Q: How does a binder grip a helical surface where small hydrophobic patches lie among charges of both signs? That is the problem at this site on a hemerythrin-like domain-containing protein from Sorangium cellulosum.

The target is: MKKGLYDALRWDHQRLDEVFEGLLNRMHAGDAEAAREMWGAFERELSAHMEAEEAVLLPVLDRFDPEEAGTVRAEHLGIRKLIAEMGVAIELHTLREERVEAFVRALRQHAAHEEEGLYPWADRELPEPAVARLLDRLAAARDAVKRAAHRSSTAAAGPRAP

The starting minibinder, 69 residues long, is: SIVEILTAYVDVAKAKGSSENLARALFLLDLAIAENPGTEDGEKLKKLKKRAKKLYKKEKKRRRRRRRR

Computed backbone of the complex, before any changes:
């Protein structure tokens, strides 16, 4: 493990990618209820990830490169719009492959942008108190999503145990 | 069309009594209104937003009814 902050942020991207791939598999299998549940988890995870960056990274970046901070904020707004549109399409049973592909492309481009610029900058320049706050927010977000997923899983499964 | 899609979505959110879906609708309505200034669709979207906001307040009020007197 070479760098704690960079690895933690990239790990969240990898985890989000895994959740989204699981969602796509459930959609292709025709399991609409599982897909809807996984979408809810994905939406919460992605929103929490962006909120942590907006609360901790972007205010510091504003001091160094306000134009880049504005770009990241605009990308986050665009992703929030796409997230909401995906949610509508899922609820209305109108989701088409073109929309999914556009969403994946936007996420991939944004993640690459952050991993190539924002995250290396943060690893070098973010003050230690801000690093601690960011890591705490990421950990809290993961715990909250994990508890929600566990509660939903135990309710659906009933008394059975593996 | 965006007007038709969001109208259907608000109808689904109303039927489910879902404040979460209504909040999502309101977010998208704000964006769509901003993208359609001074148009017929923009006016339809403003009317739909008023309807969705009323439904959202109603659902939030129902959740508050669980509080003691």
């Amino acid at each position: 493990m070479k760098k704690g902050l960079y690895d933690a942020l990239r790990w969240d991207h990898q985890r989000l990618d895994e959740v989204f791939e699981g969602l796509l598999n459930r959609m292709h299998a025709g399991d609409a209820e599982a897909a809807r549940e996984m979408w809810g988890a994905f939406e919460r995870e992605l929103s929490a990830h962006m909120e942590a960056e907006e609360a901790v990274l972007l205010p510091v970046l504003d001091r160094f490169d306000p134009e880049e901070a504005g770009t990241v904020r605009a990308e986050h707004l665009g992703i929030r719009k796409l997230i909401a549109e995906m949610g509508v399409a899922i609820e209305l049973h109108t989701l088409r492959e073109e929309r999914v592909e556009a969403f994946v492309r936007a996420l991939r481009q944004h993640a690459a942008h952050e991993e190539e610029g924002l995250y290396p900058w943060a690893d070098r320049e973010l003050p230690e108190p801000a690093v601690a706050r960011l890591l705490d927010r990421l950990a809290a977000a993961r715990d909250a999503v994990k508890r929600a997923a566990h509660r939903s899983s135990t309710a659906a499964a009933g008394p059975r145990a593996p | 069309s965006i007007v038709e899609i969001l109208t259907a979505y608000v109808d689904v959110a109303k039927a489910k009594g879902s404040s979460e879906n209504l909040a999502r609708a309101l977010f998208l309505l704000d964006l769509a209104i901003a993208e359609n200034p001074g148009t017929e669709d923009g006016e339809k979207l403003k009317k739909l937003k008023k309807r969705a906001k009323k439904l959202y307040k109603k659902e939030k009020k129902r959740r508050r009814r669980r509080r003691r007197r």

A: It has to cover the patches while accommodating the charges. Every structure and binding effect here is a computed estimate, plausible but unmeasured.

Q: The first candidate has G17H and E20F. The binder's loop residue G17 has no stable contact, while E20 on helix 2 sits near target E43. Does the pair improve binding?

A: Yes, predicted binding goes up. H17 stays clear of the target, and F20 rests against E43. Relieving repulsion between two carboxylates probably helps, though neither edit is tested alone. Both enter the parent sequence.

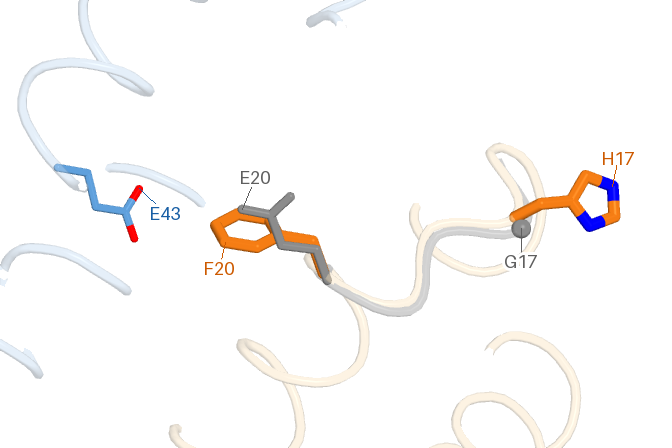
E20F and G17H with target E43; old side chains are gray, new ones orange and target residues blue. Only one of the repeated predictions is pictured each time, with dashes for its possible hydrogen bonds; some don't hold up in repeat predictions, and the text doesn't count them.

Q: Next come Y9V, E35D and R63K. Y9 on helix 1 covers target V88 and E91, E35 on helix 2 salt-bridges target K81, and R63 on helix 3 has no regular partner. Is binding better or worse?

A: Much worse, by prediction, with no reliable placement on the target. Valine and aspartate may be too short to keep the old contacts.

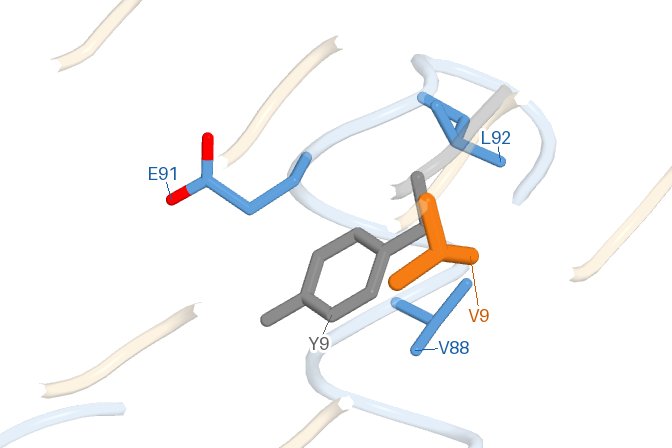
Y9V laid onto the parent pose, with target V88, E91 and L92.

Q: Binder K16, on helix 1, pairs with target E91 near the like charge of target R36. On helix 2, R24 salt-bridges target E43, lies against A84 and G87, and hydrogen-bonds to the G87 backbone, while L31 touches target K81. How does binding shift with K16L, R24H and L31F?

A: Sharply downward in the prediction, leaving the pose uncertain. Removing the charged partners of E43 and E91 is a plausible cause.

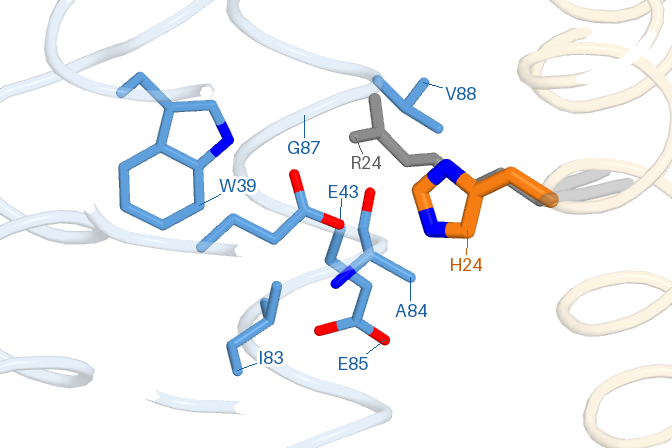
R24H on the parent pose, with target residues including E43, A84 and G87.

Q: Consider T7S, V12F and R24I. On helix 1, T7 has no lasting contact and V12 grazes target E91 and L92; R24 holds target E43. True or false: binding changes very little.

A: False; modelled binding deteriorates greatly, and no dependable complex emerges. Isoleucine cannot replace arginine's salt bridge, and F12 might crowd the interface.

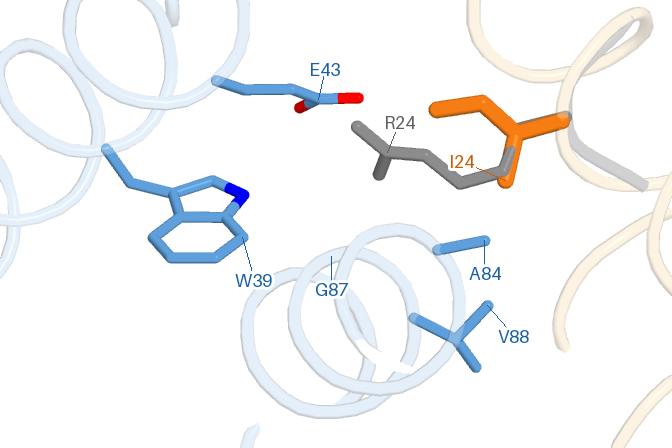
R24I on the parent pose, with target W39, E43, A84, G87 and V88.

Q: N21Y, L31A and R69F alter a helix 2 asparagine brushing target E91, the leucine against target K81, and a tail residue with no stable contact. Tighter or looser?

A: Far looser, as computed, with no settled pose. Alanine may leave the hydrocarbon stem of K81 uncovered, but the other edits could also contribute.

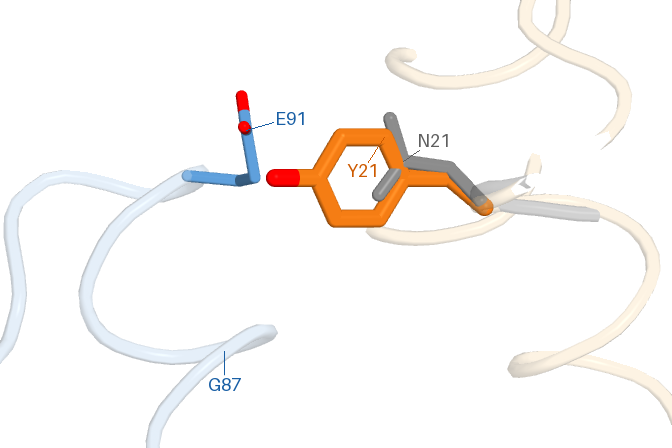
N21Y on the parent pose, with target G87 and E91.

Q: Y9 lies over target V88 and E91, F20 meets target E43, and R68 on helix 3 lacks a steady partner. Is binding lost with Y9H, F20M and R68Y?

A: Yes, predicted binding declines steeply, and the placement becomes unclear. Histidine is smaller than tyrosine and may cover the hydrophobic V88 poorly.

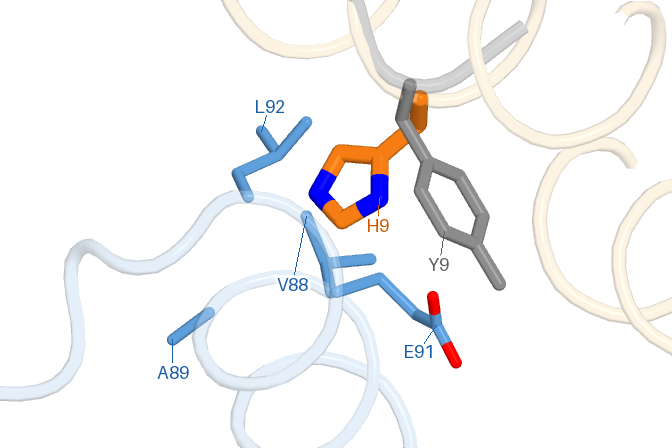
Y9H on the parent pose, with target V88, A89, E91 and L92.

Q: On helix 2, F27 nestles among target L77, R80, K81 and A84, and L28 also touches A84. Y9 covers target V88 and E91. Do Y9M, F27W and L28Y improve binding?

A: No, it is predicted to be far worse, without a trustworthy pose. The small A84 lets the helices approach closely, so larger rings may not fit.

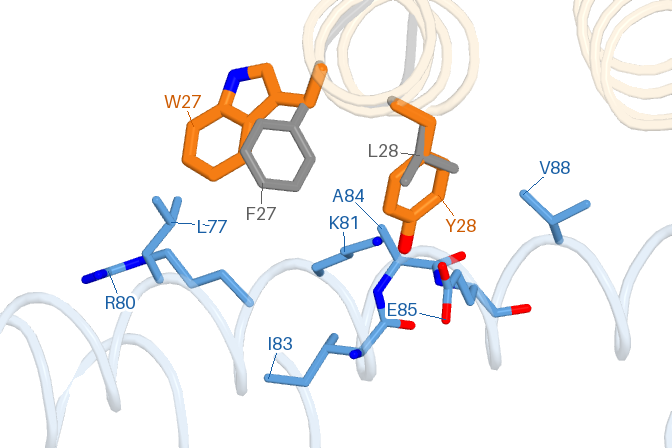
L28Y and F27W on the parent pose, with target residues including L77, K81 and A84.

Q: Y9L, L28V and E35R change the binder's contacts with target V88 and E91, with A84, and with K81, respectively. Worse or better?

A: Much worse is the expectation, and the binder finds no clear position. R35 would face another positive charge, while the smaller side chains probably pack less fully.

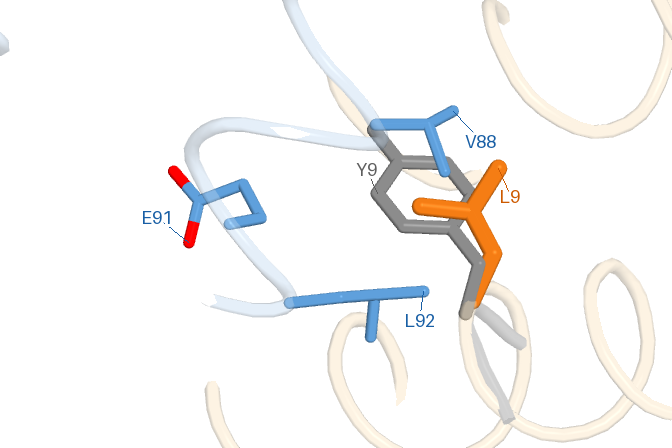
Y9L on the parent pose, with target V88, E91 and L92.

Q: A8 on helix 1 touches target L92, N21 skims target E91, and L31 leans on target K81. How does binding shift, if at all, with A8R, N21F and L31F?

A: Predicted binding shifts upward, and all three join the parent sequence. R8 keeps the L92 contact, F21 lies against E91, and F31 reaches target L77 as well as K81. Binder L28 gains target E85, although K16 loses its salt bridge and R24 its packing against target G87.

The rings plausibly bury more hydrocarbon, including the stems of charged side chains, but no single edit can take the credit. L31F also appears in the unfavorable candidate with K16L and R24H, so the accompanying edits matter.

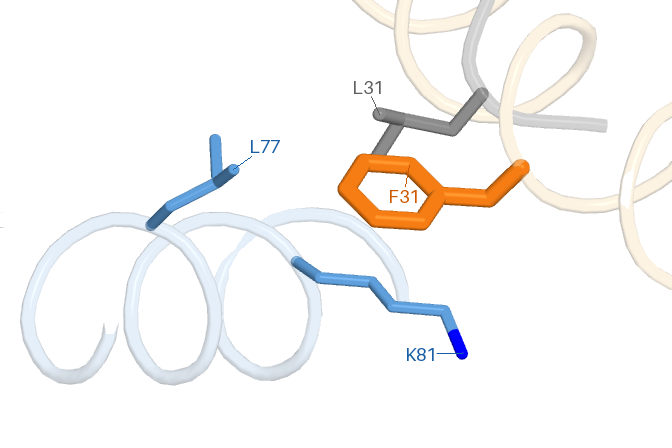
L31F with target L77 and K81.

Q: Now V12 grazes target L92 and F21 covers target E91. True or false: V12T with F21L changes binding very little.

A: True, as modelled. T12 and L21 both contact E91, and binder K16 regains its salt bridge there, perhaps offsetting the lost ring. The parent sequence stays as it is.

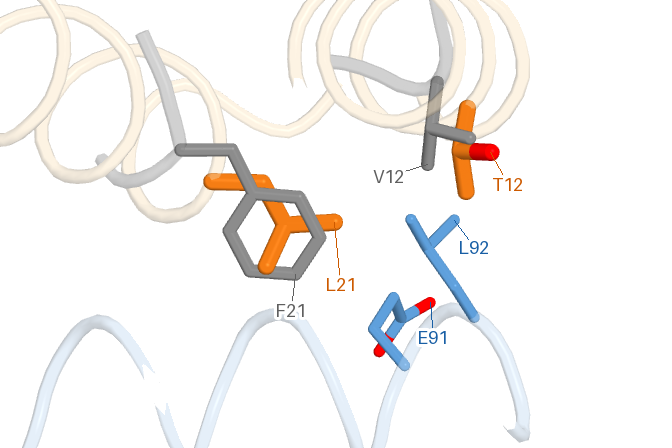
V12T and F21L with target E91 and L92.

Q: Take F21N, R24K and F27R. F21 meets target E91, R24 meets target E43 and A84, and F27 sits among target L77, R80, K81 and A84. Tighter or looser?

A: Far looser in the prediction, with no convincing pose. R27 would bring positive charge beside R80 and K81, so this says little about whether lysine alone could serve at binder position 24.

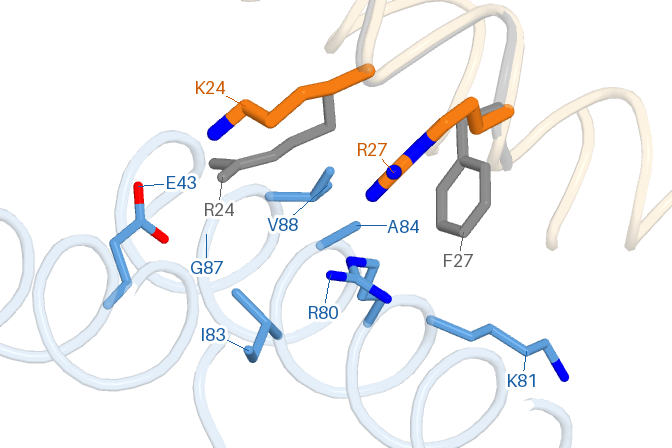
R24K and F27R on the parent pose, with target residues including E43, R80 and K81.

Q: Y9 spans target V88 and E91, K16 only brushes E91, and R24 pairs with target E43. Is binding lost with Y9E, K16R and R24E?

A: Yes, computed binding falls heavily, and the arrangement is unresolved. Both new glutamates would face target glutamates, making repulsion likely.

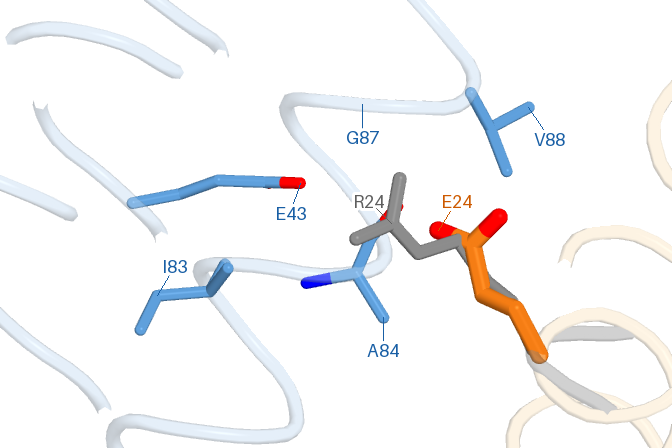
R24E on the parent pose, with target residues including E43, A84 and G87.

Q: I5 on helix 1 lightly touches target V88 and L92, beside Y9 on target V88 and E91. Do I5V and Y9W make it bind better?

A: No, predicted binding is far worse. Yet V5 keeps the light contacts, and W9 reaches V88, E91 and L92. The contacts do not explain the drop.

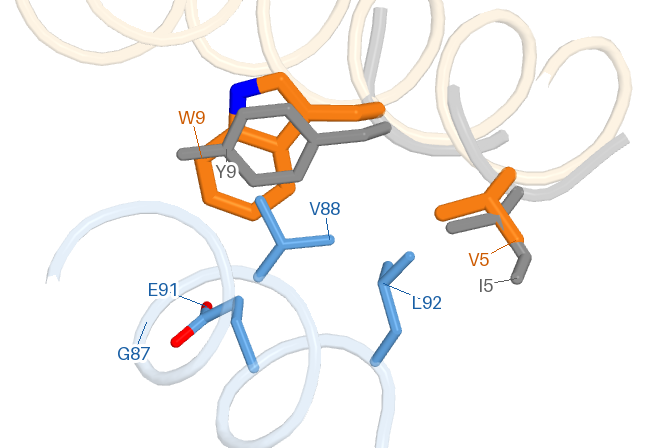
Y9W and I5V with target G87, V88, E91 and L92.

Q: R24Y and F31Y replace the arginine at target E43 and A84 and the ring against target L77 and K81. Does binding get worse or better?

A: Much worse, the prediction suggests, with no secure placement. Y24 cannot form the salt bridge, and the Y31 hydroxyl may be costly to bury beside L77.

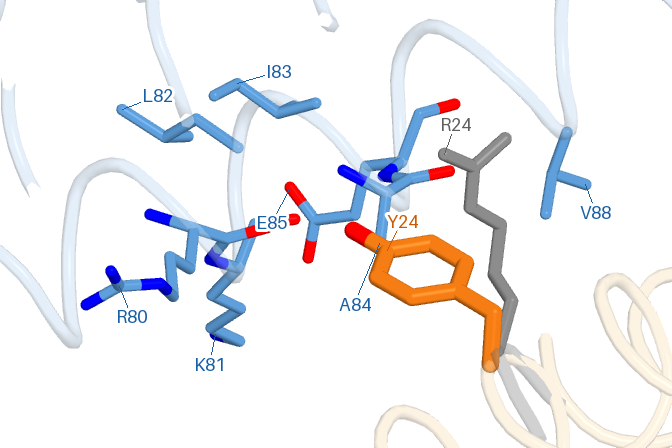
R24Y on the parent pose, with target residues including I83, A84 and V88.

Q: K16 is at the edge of target E91, R24 bridges to target E43, and L28 lies against target A84 and E85. Which way do K16N, R24W and L28H shift binding?

A: Far downward, as modelled, and the pose is indeterminate. Tryptophan gives up the charge pair, while histidine may be too polar for the patch around A84.

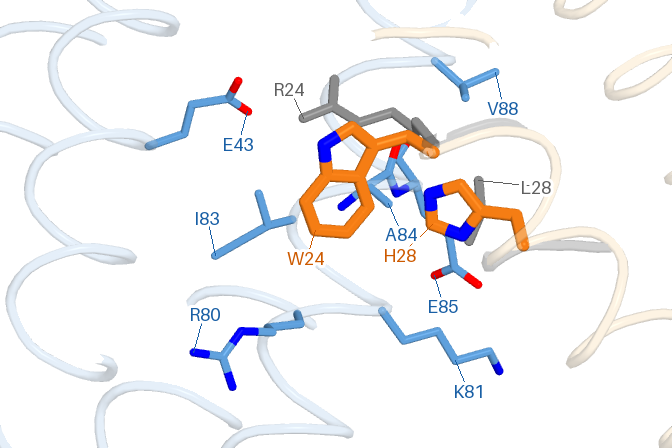
R24W and L28H on the parent pose, with target residues including E43, A84 and E85.

Q: K16A, R24L and F31M change the light touch on target E91, the bridge to target E43, and the cover over target L77 and K81. Is binding lost?

A: Yes, expected binding declines greatly, with no well-defined complex. Leucine probably cannot make up for arginine's charge, and flexible methionine may pack less well than a ring.

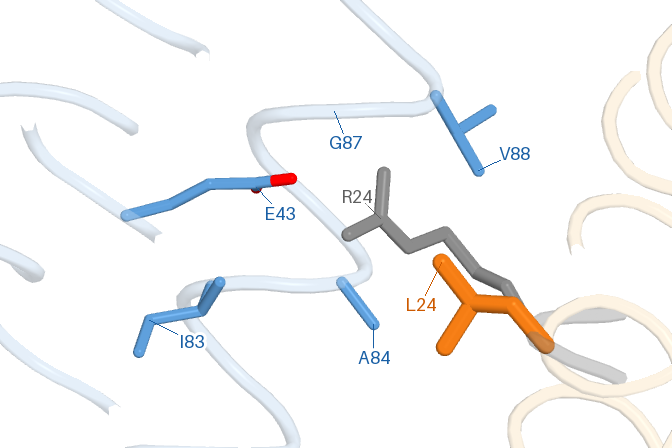
R24L on the parent pose, with target residues including E43, A84 and G87.

Q: Which design comes out best overall?

A: The one carrying A8R, G17H, E20F, N21F and L31F. It is predicted to bind far better than the start, and its interface is modelled with confidence.

Its sequence is: SIVEILTRYVDVAKAKHSSFFLARALFLLDFAIAENPGTEDGEKLKKLKKRAKKLYKKEKKRRRRRRRR

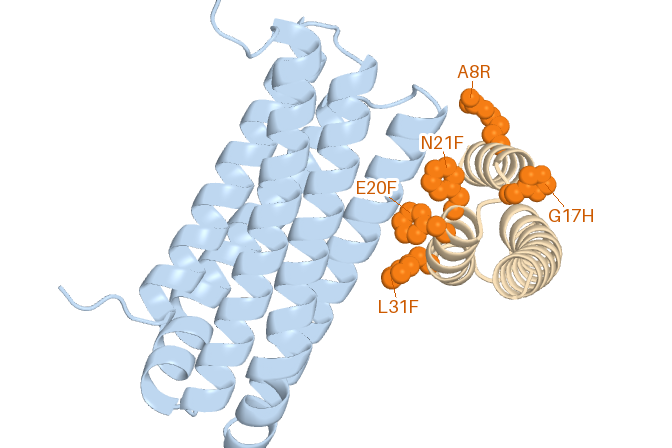
The whole final complex, with the target pale blue, the binder pale orange and side chains that differ from the start as orange spheres.

Q: What does this target want from a binder?

A: The predictions favor hydrophobic packing flanked by complementary charges. On binder helix 2, F27, L28 and F31 cover target L77, A84 and their charged neighbors. F21 covers target E91, where leucine serves about equally alongside V12T. On helix 1, Y9 covers target V88 and E91, and R8 rests on target L92. Binder R24 and E35 supply salt bridges to target E43 and K81, respectively. Replacing the acid at binder position 20 also looks useful, although F20 is not among the final design's main contacts.

The predictions argue against placing like charges together, shrinking the main packing residues, or adding bulk at binder positions 27 and 28. Every candidate replacing Y9 or R24 fares far worse, so keeping both is favored, with the caution that those replacements always come with other edits.